The binder covers a mostly helical patch of an HTH luxR-type domain-containing protein from Streptosporangiaceae. Nonpolar side chains make up much of this surface, alongside charged residues and a proline-rich loop. The binder, a 73-residue miniprotein, meets it with its second and third helices.

Target: MTREDAVLAEPAVLSIPKLTEPAEYKMTPREMAVLTLLDEGLTAYAISRRLGIKEATVIKHKENIYRKLAVHDRVTALRKARHLGLLPPFTHENDAPRGPSTPVG

Starting binder: PLSRRERNRRLIRRLARKARRLKRRRPGDRVTHRIIDSHLSAARVMLRRGASVEEARDNFRRFVREFFGEALQ

Modelled complex:
């Protein structure tokens, strides 16, 4: 028995990479709504007012979204969500390409 | 018997029809329309990544229940 055996309780957990993939596909309805409103440029406060939930709850949904996408910020989250097809493409006739396609990210 | 691809296409068509009905209940509410469309996109992603028709449908039904009221039993 080596030091590696001391962490055997965790190797089965560590060898479950599909958790990342299923999490990426299974946004809850609240998480999808929050993600969409982030893409619209709304702050957590504005999202909370529109959805009729507490701002702290919106922040919790943001944290869950970031964890499921394995990202750490809004720009990267939106880029990855669009790449995965979770967000509708830009087809807004009035929508200038300045919103969710911020190139700095 | 329908192939999985055909079953997936039929589900997406059905959900798109439902999405259109939901949007008609909120005329002019572009943000809500975008949220509805994003859940249709999510269903499509679920199916592409191997989720069953049931899983994708149930996720969309949960969205409808939470955002438009009554459970679609």
């Amino acid at each position: 028995m080596t030091r590696e055996d001391a962490v055997l309780a965790e190797p089965a957990v560590l060898s479950i990479p599909k958790l990342t993939e299923p999490a990426e596909y299974k946004m809850t309805p609240r998480e999808m709504a929050v993600l969409t409103l982030l893409d619209e440029g709304l702050t957590a406060y504005a999202i909370s007012r529109r959805l009729g939930i507490k701002e702290a709850t919106v922040i919790k949904h943001k944290e869950n979204i970031y964890r499921k996408l394995a990202v750490h910020d809004r720009v990267t989250a939106l880029r990855k969500a669009r790449h995965l097809g979770l967000l509708p493409p830009f087809t807004h006739e009035n929508d200038a390409p300045r919103g969710p396609s911020t190139p700095v990210g | 018997p329908l192939s999985r691809r055909e079953r997936n296409r039929r589900l997406i068509r059905r959900l798109a029809r439902k999405a259109r009905r939901l949007k008609r209940r909120r005329p002019g509410d572009r943000v809500t329309h975008r949220i509805i469309d994003s859940h249709l996109s999510a269903a499509r992603v679920m199916l592409r990544r191997g989720a069953s028709v049931e899983e994708a449908r149930d996720n969309f039904r949960r969205f409808v229940r939470e955002f438009f009221g009554e459970a679609l039993q």

All structures and binding effects here are a prediction model's presumably reasonable guesses, not measurements. Each step makes replacements in the parent sequence, the best binder so far, and is compared with it.

## Step 1

Q: What follows from changing Val45 to Tyr, Arg62 to Asn, Glu66 to Phe and Phe67 to Val?

A: The set is predicted to diminish binding greatly. Val45 originally touches target Tyr25, Gly85 and Leu86, while the other three all meet target Pro29. The variant has no reliable placement, and no single replacement can be blamed.

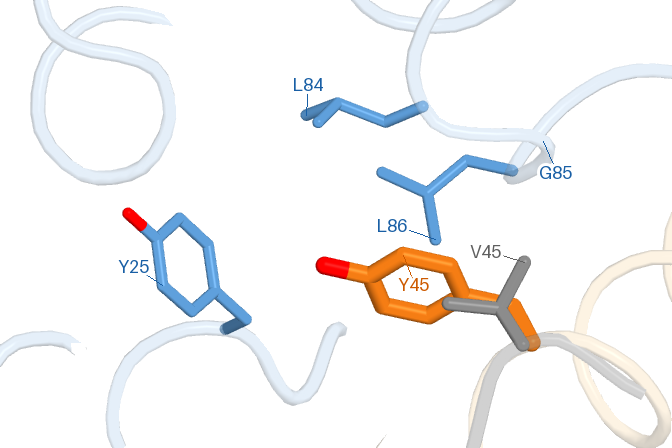
Val45 to Tyr, old side chain gray and new orange, with target Tyr25, Gly85 and Leu86 in blue. Here and below, any dashes link polar atoms that lie close in one sampled model; the text follows the consensus of the predictions, so the two can differ.

## Step 2

Q: How about Ile35 to Trp with Glu66 to Arg?

A: Predicted binding diminishes sharply. Tryptophan may crowd isoleucine's site on target Ala33, Thr36 and Leu37, and arginine reverses a charge, but the modelled complex is too uncertain to check either idea.

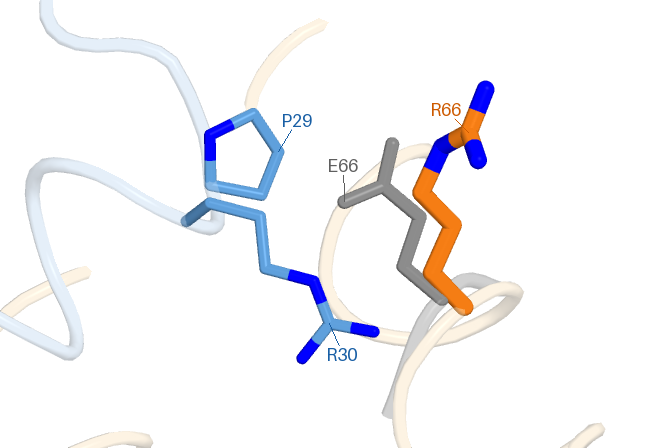
Glu66 to Arg, overlaid on the parent pose near target Pro29 and Arg30.

## Step 3

Q: What does Glu66 to Gln do alone?

A: It is predicted to diminish binding greatly, leaving no dependable pose. Glu66 rests on target Pro29, next to target Arg30. Glutamine has a similar shape but is neutral, suggesting that the negative charge matters.

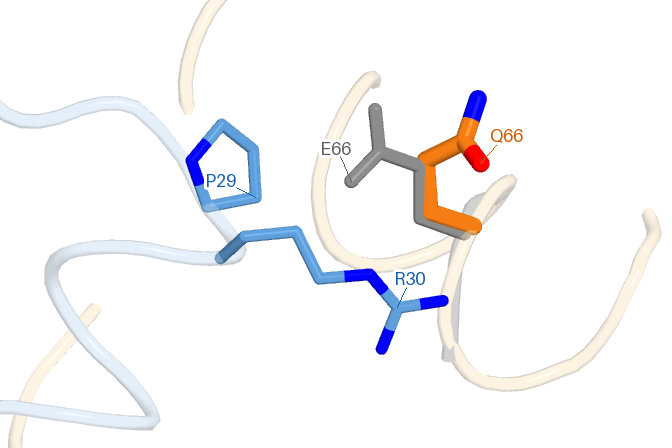
Glu66 to Gln, overlaid on the parent pose beside target Pro29 and Arg30.

## Step 4

Q: And Glu66 to Leu?

A: Again, modelled binding diminishes steeply, with no convincing placement. Leucine could in principle cover target Pro29, so glutamate probably supplies more than nonpolar contact.

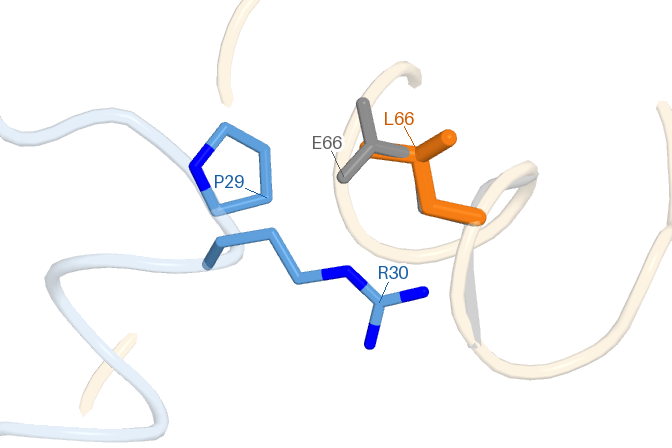
Glu66 to Leu, superimposed on the parent pose by target Pro29 and Arg30.

## Step 5

Q: What happens with Ala42 to Val and Phe63 to Trp?

A: Together they are predicted to diminish binding severely. Ala42 sits against target Met32, and Phe63 against target Pro29. Either larger side chain might fit poorly, but there is no trustworthy structure to tell.

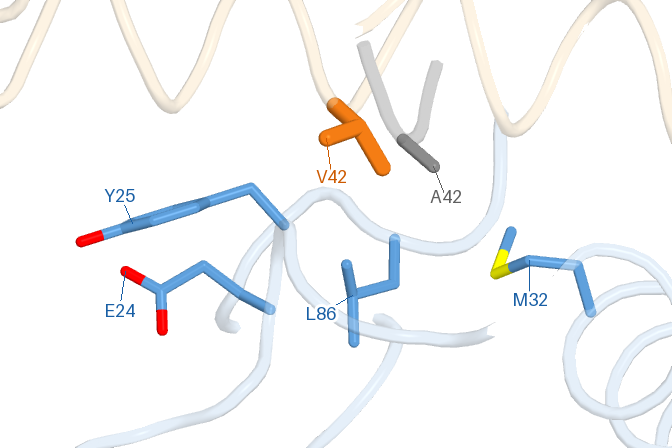
Ala42 to Val near target Tyr25, Met32 and Leu86.

## Step 6

Q: How does Ile35 to Tyr fare?

A: Expected binding is greatly diminished, and the binder's placement becomes uncertain. As with tryptophan, an aromatic ring may be too bulky for the space over target Ala33, Thr36 and Leu37.

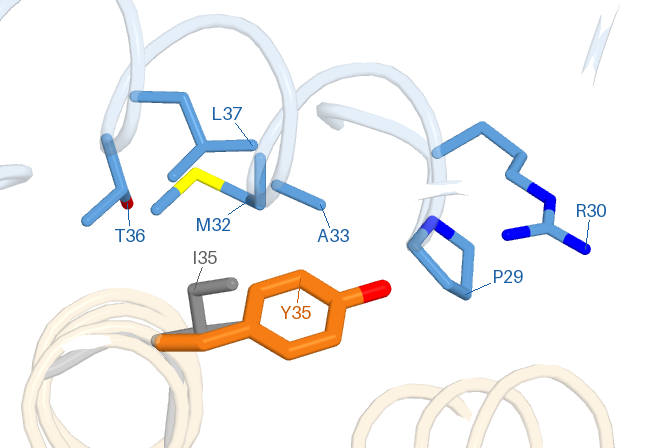
Ile35 to Tyr, overlaid on the parent pose at target Ala33, Thr36 and Leu37.

## Step 7

Q: What about Ala42 to Leu?

A: This replacement is predicted to boost binding. Alanine reaches only target Met32, whereas leucine also reaches target Tyr25 and Met27. The extra nonpolar contact plausibly outweighs a lost salt bridge between binder Glu55 and target Lys26. Leu42 joins the parent sequence.

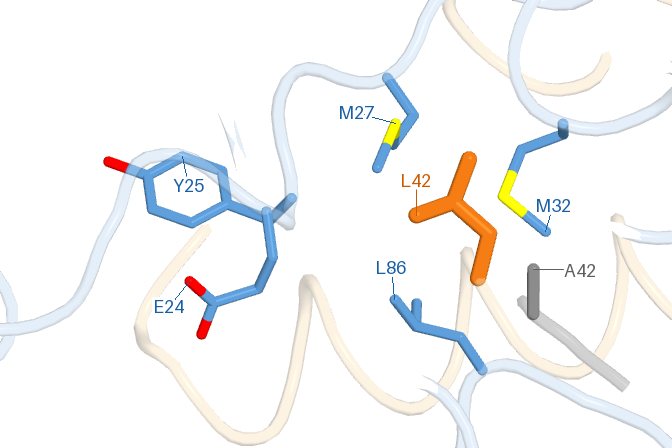
Ala42 to Leu among target Tyr25, Met27 and Met32.

## Step 8

Q: What comes of Val31 to Ile plus Ile35 to Leu?

A: The pair boosts predicted binding, and both are carried forward. The contacts do not explain why: position 31 still touches target Arg50, while position 35 keeps target Ala33 and Thr36 but loses Leu37. Leucine's greater preference for helices might contribute.

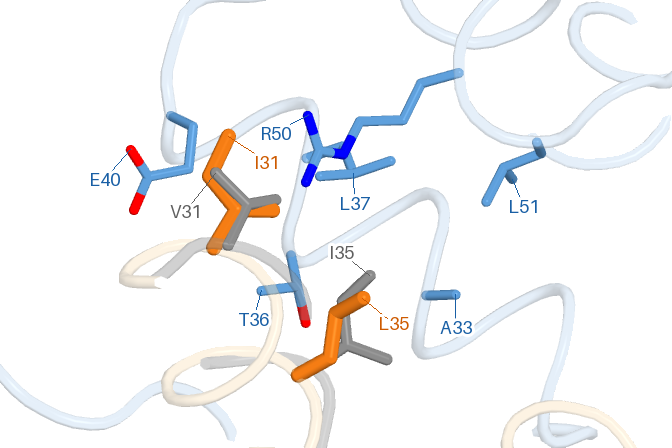
Val31 to Ile and Ile35 to Leu, with target Ala33, Thr36, Leu37 and Arg50.

## Step 9

Q: What is the effect of Arg34 to Ile with His39 to Arg?

A: They are predicted to diminish binding greatly, and the binder adopts a different pose. Ile34 touches target Thr36 and Leu37 but cannot form arginine's salt bridges to target Asp39 and Glu40. Binder His39 hydrogen-bonds to the backbone of target Pro29, whereas its replacement only grazes the surface. Either polar loss could matter.

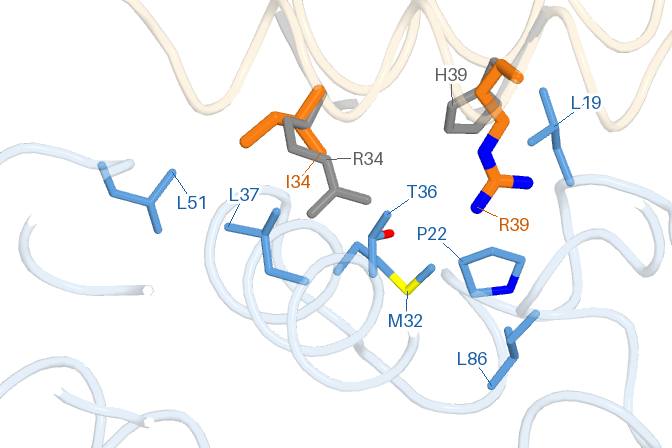
Arg34 to Ile and His39 to Arg, with the old binder overlaid on the new pose, near target Met32, Thr36 and Leu37.

## Step 10

Q: Where does Val45 to Lys lead?

A: Computed binding diminishes sharply. Lysine keeps contact with target Leu86 and adds a hydrogen bond to the backbone of target Leu84. However, binder Phe63 leaves target Pro29, and binder Phe67 leaves target Ala33. The local gain seems to cost packing along the third helix.

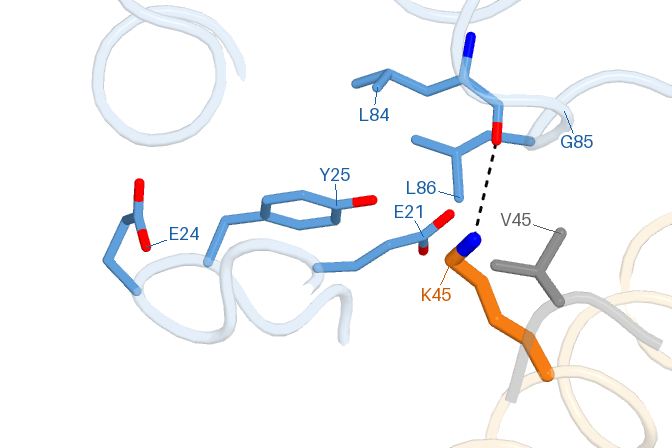
Val45 to Lys beside target Tyr25, Leu84 and Leu86.

## Step 11

Q: How do Ile31 to Val, Ser41 to Asn, Arg49 to Ser and Arg62 to Gln act together?

A: They are predicted to boost binding, and all enter the parent sequence. The restored Val31 touches target Glu40 as well as Arg50, and binder Leu42 gains target Leu86. Ser49 stays on target Tyr25 but gives up a salt bridge to target Glu24. Positions 41 and 62 keep their partners. Closer packing may help, though no replacement can be credited alone.

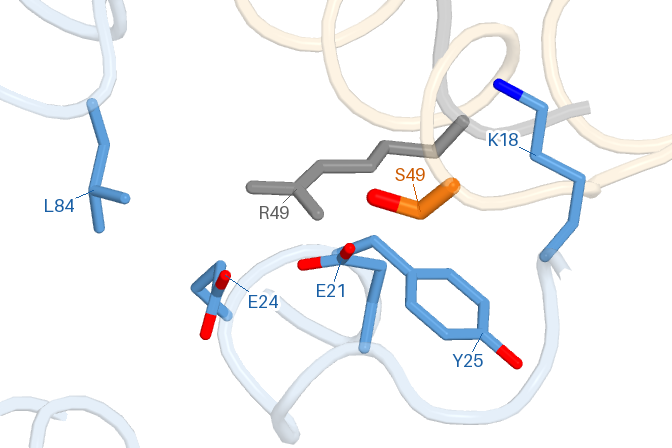
Arg49 to Ser near target Glu24 and Tyr25.

## Step 12

Q: What about Val31 to Ile, His39 to Met, Asn59 to Ser and Phe67 to Ile?

A: This combination greatly diminishes predicted binding. The pose shifts, and hydrogen bonds from His39 and Asn59 to the target backbone, at Pro29 and Met27 respectively, disappear. Position 31 keeps its partners, but Ile67 only brushes target Ala33 and Leu51. Both the lost bonds and the lost ring are plausible causes.

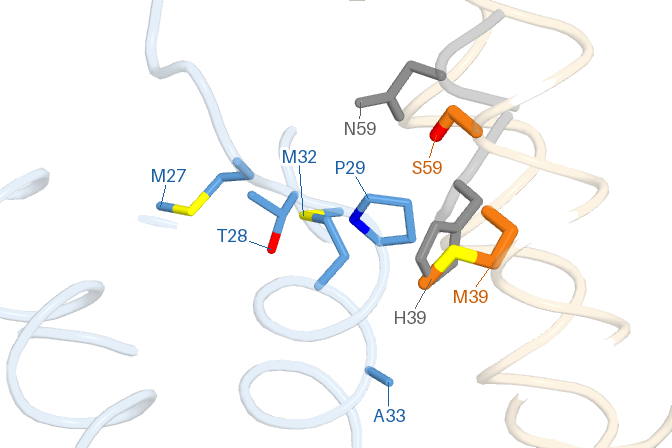
His39 to Met and Asn59 to Ser around target Met27, Pro29 and Met32.

## Step 13

Q: What does Leu42 to Val do?

A: Binding is predicted to diminish greatly. Leucine spans target Met27, Met32 and Leu86, while valine retains only Met32. Elsewhere, binder Arg30 loses its salt bridge to target Glu40. Valine probably lacks the reach, and its branching near the backbone suits a helix less well.

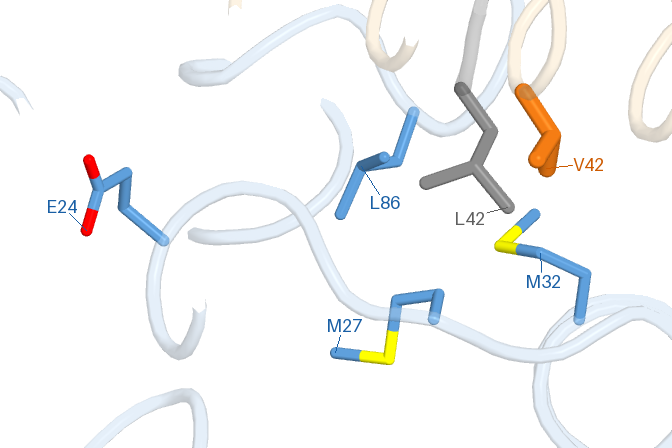
Leu42 to Val among target Met27, Met32 and Leu86.

## Step 14

Q: How do Arg4 to Thr and Asp29 to Thr fare?

A: They diminish modelled binding steeply. Neither threonine holds a lasting target contact, and the binder shifts. Arg4 only skims target Lys18, so losing Asp29's salt bridge to target Arg50 seems the likelier cause, though it is not tested separately.

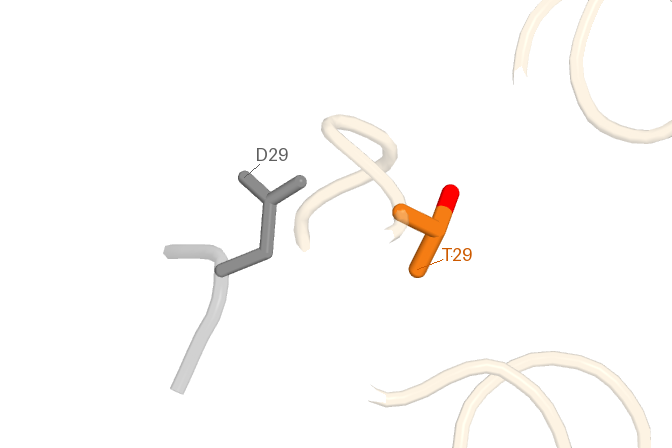
Asp29 to Thr, with the old binder overlaid on the new pose.

## Step 15

Q: What happens with Phe63 to Trp alone?

A: It is predicted to diminish binding severely. Tryptophan still meets target Pro29, but the pose moves, breaking hydrogen bonds from binder Thr32 to target Arg50 and from binder Arg34 to the backbone of target Pro88. The larger ring may push the binder out of alignment.

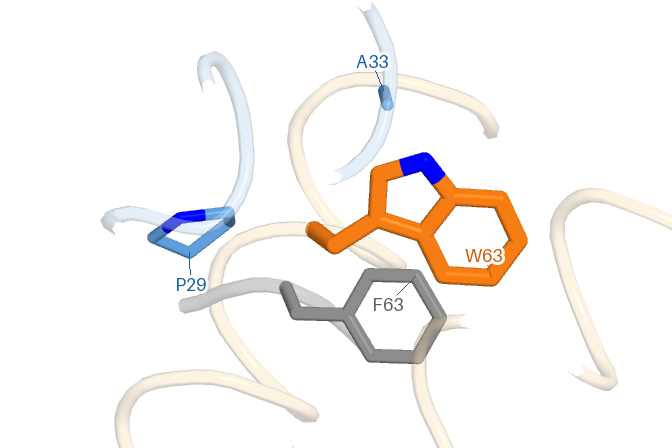
Phe63 to Trp beside target Pro29 and Ala33.

## Step 16

Q: And Arg34 to Asn with Phe67 to Leu?

A: Expected binding diminishes greatly, with a shifted pose. Asn34 hydrogen-bonds to target Glu40, but both of arginine's salt bridges vanish. Leu67 loses phenylalanine's hold on target Arg30, Ala33 and Leu51. Either loss could be responsible.

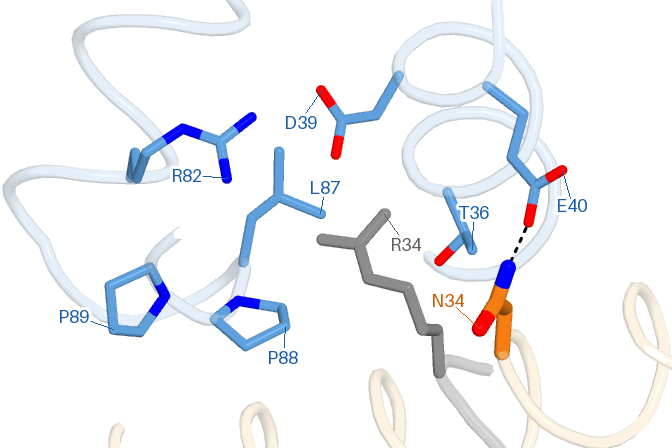
Arg34 to Asn near target Asp39, Glu40 and Pro88.

## What the predictions favor

The best design comes from step 11 and is predicted to bind far better than the start. It carries Ile35 to Leu, Ser41 to Asn, Ala42 to Leu, Arg49 to Ser and Arg62 to Gln.

Final binder: PLSRRERNRRLIRRLARKARRLKRRRPGDRVTHRLIDSHLNLARVMLRSGASVEEARDNFRQFVREFFGEALQ

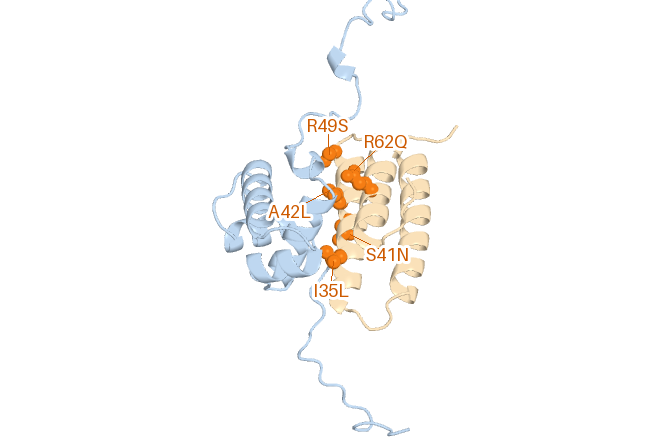
The final complex, target pale blue and binder pale orange, with side chains that differ from the start as orange spheres.

Along the binder's second helix, the predictions favor medium-sized aliphatic side chains. The clearest case is Leu42, against target Met27, Met32 and Leu86, flanked by binder Leu35 and Val45. On the third helix, they favor keeping Phe63 on target Pro29 and Phe67 on target Ala33 and Leu51.

Around this core they favor complementary charges: binder Arg34 with target Asp39 and Glu40, binder Asp29 with target Arg50, and binder Glu66, which forms a salt bridge with target Arg30 in the final model. Binder His39 and Asn59 add hydrogen bonds to the target backbone. Of these polar positions, only 66 is tested alone.

The predictions argue against large aromatics at binder position 35, valine at 42, lysine at 45, tryptophan at 63 and removing the negative charge at 66.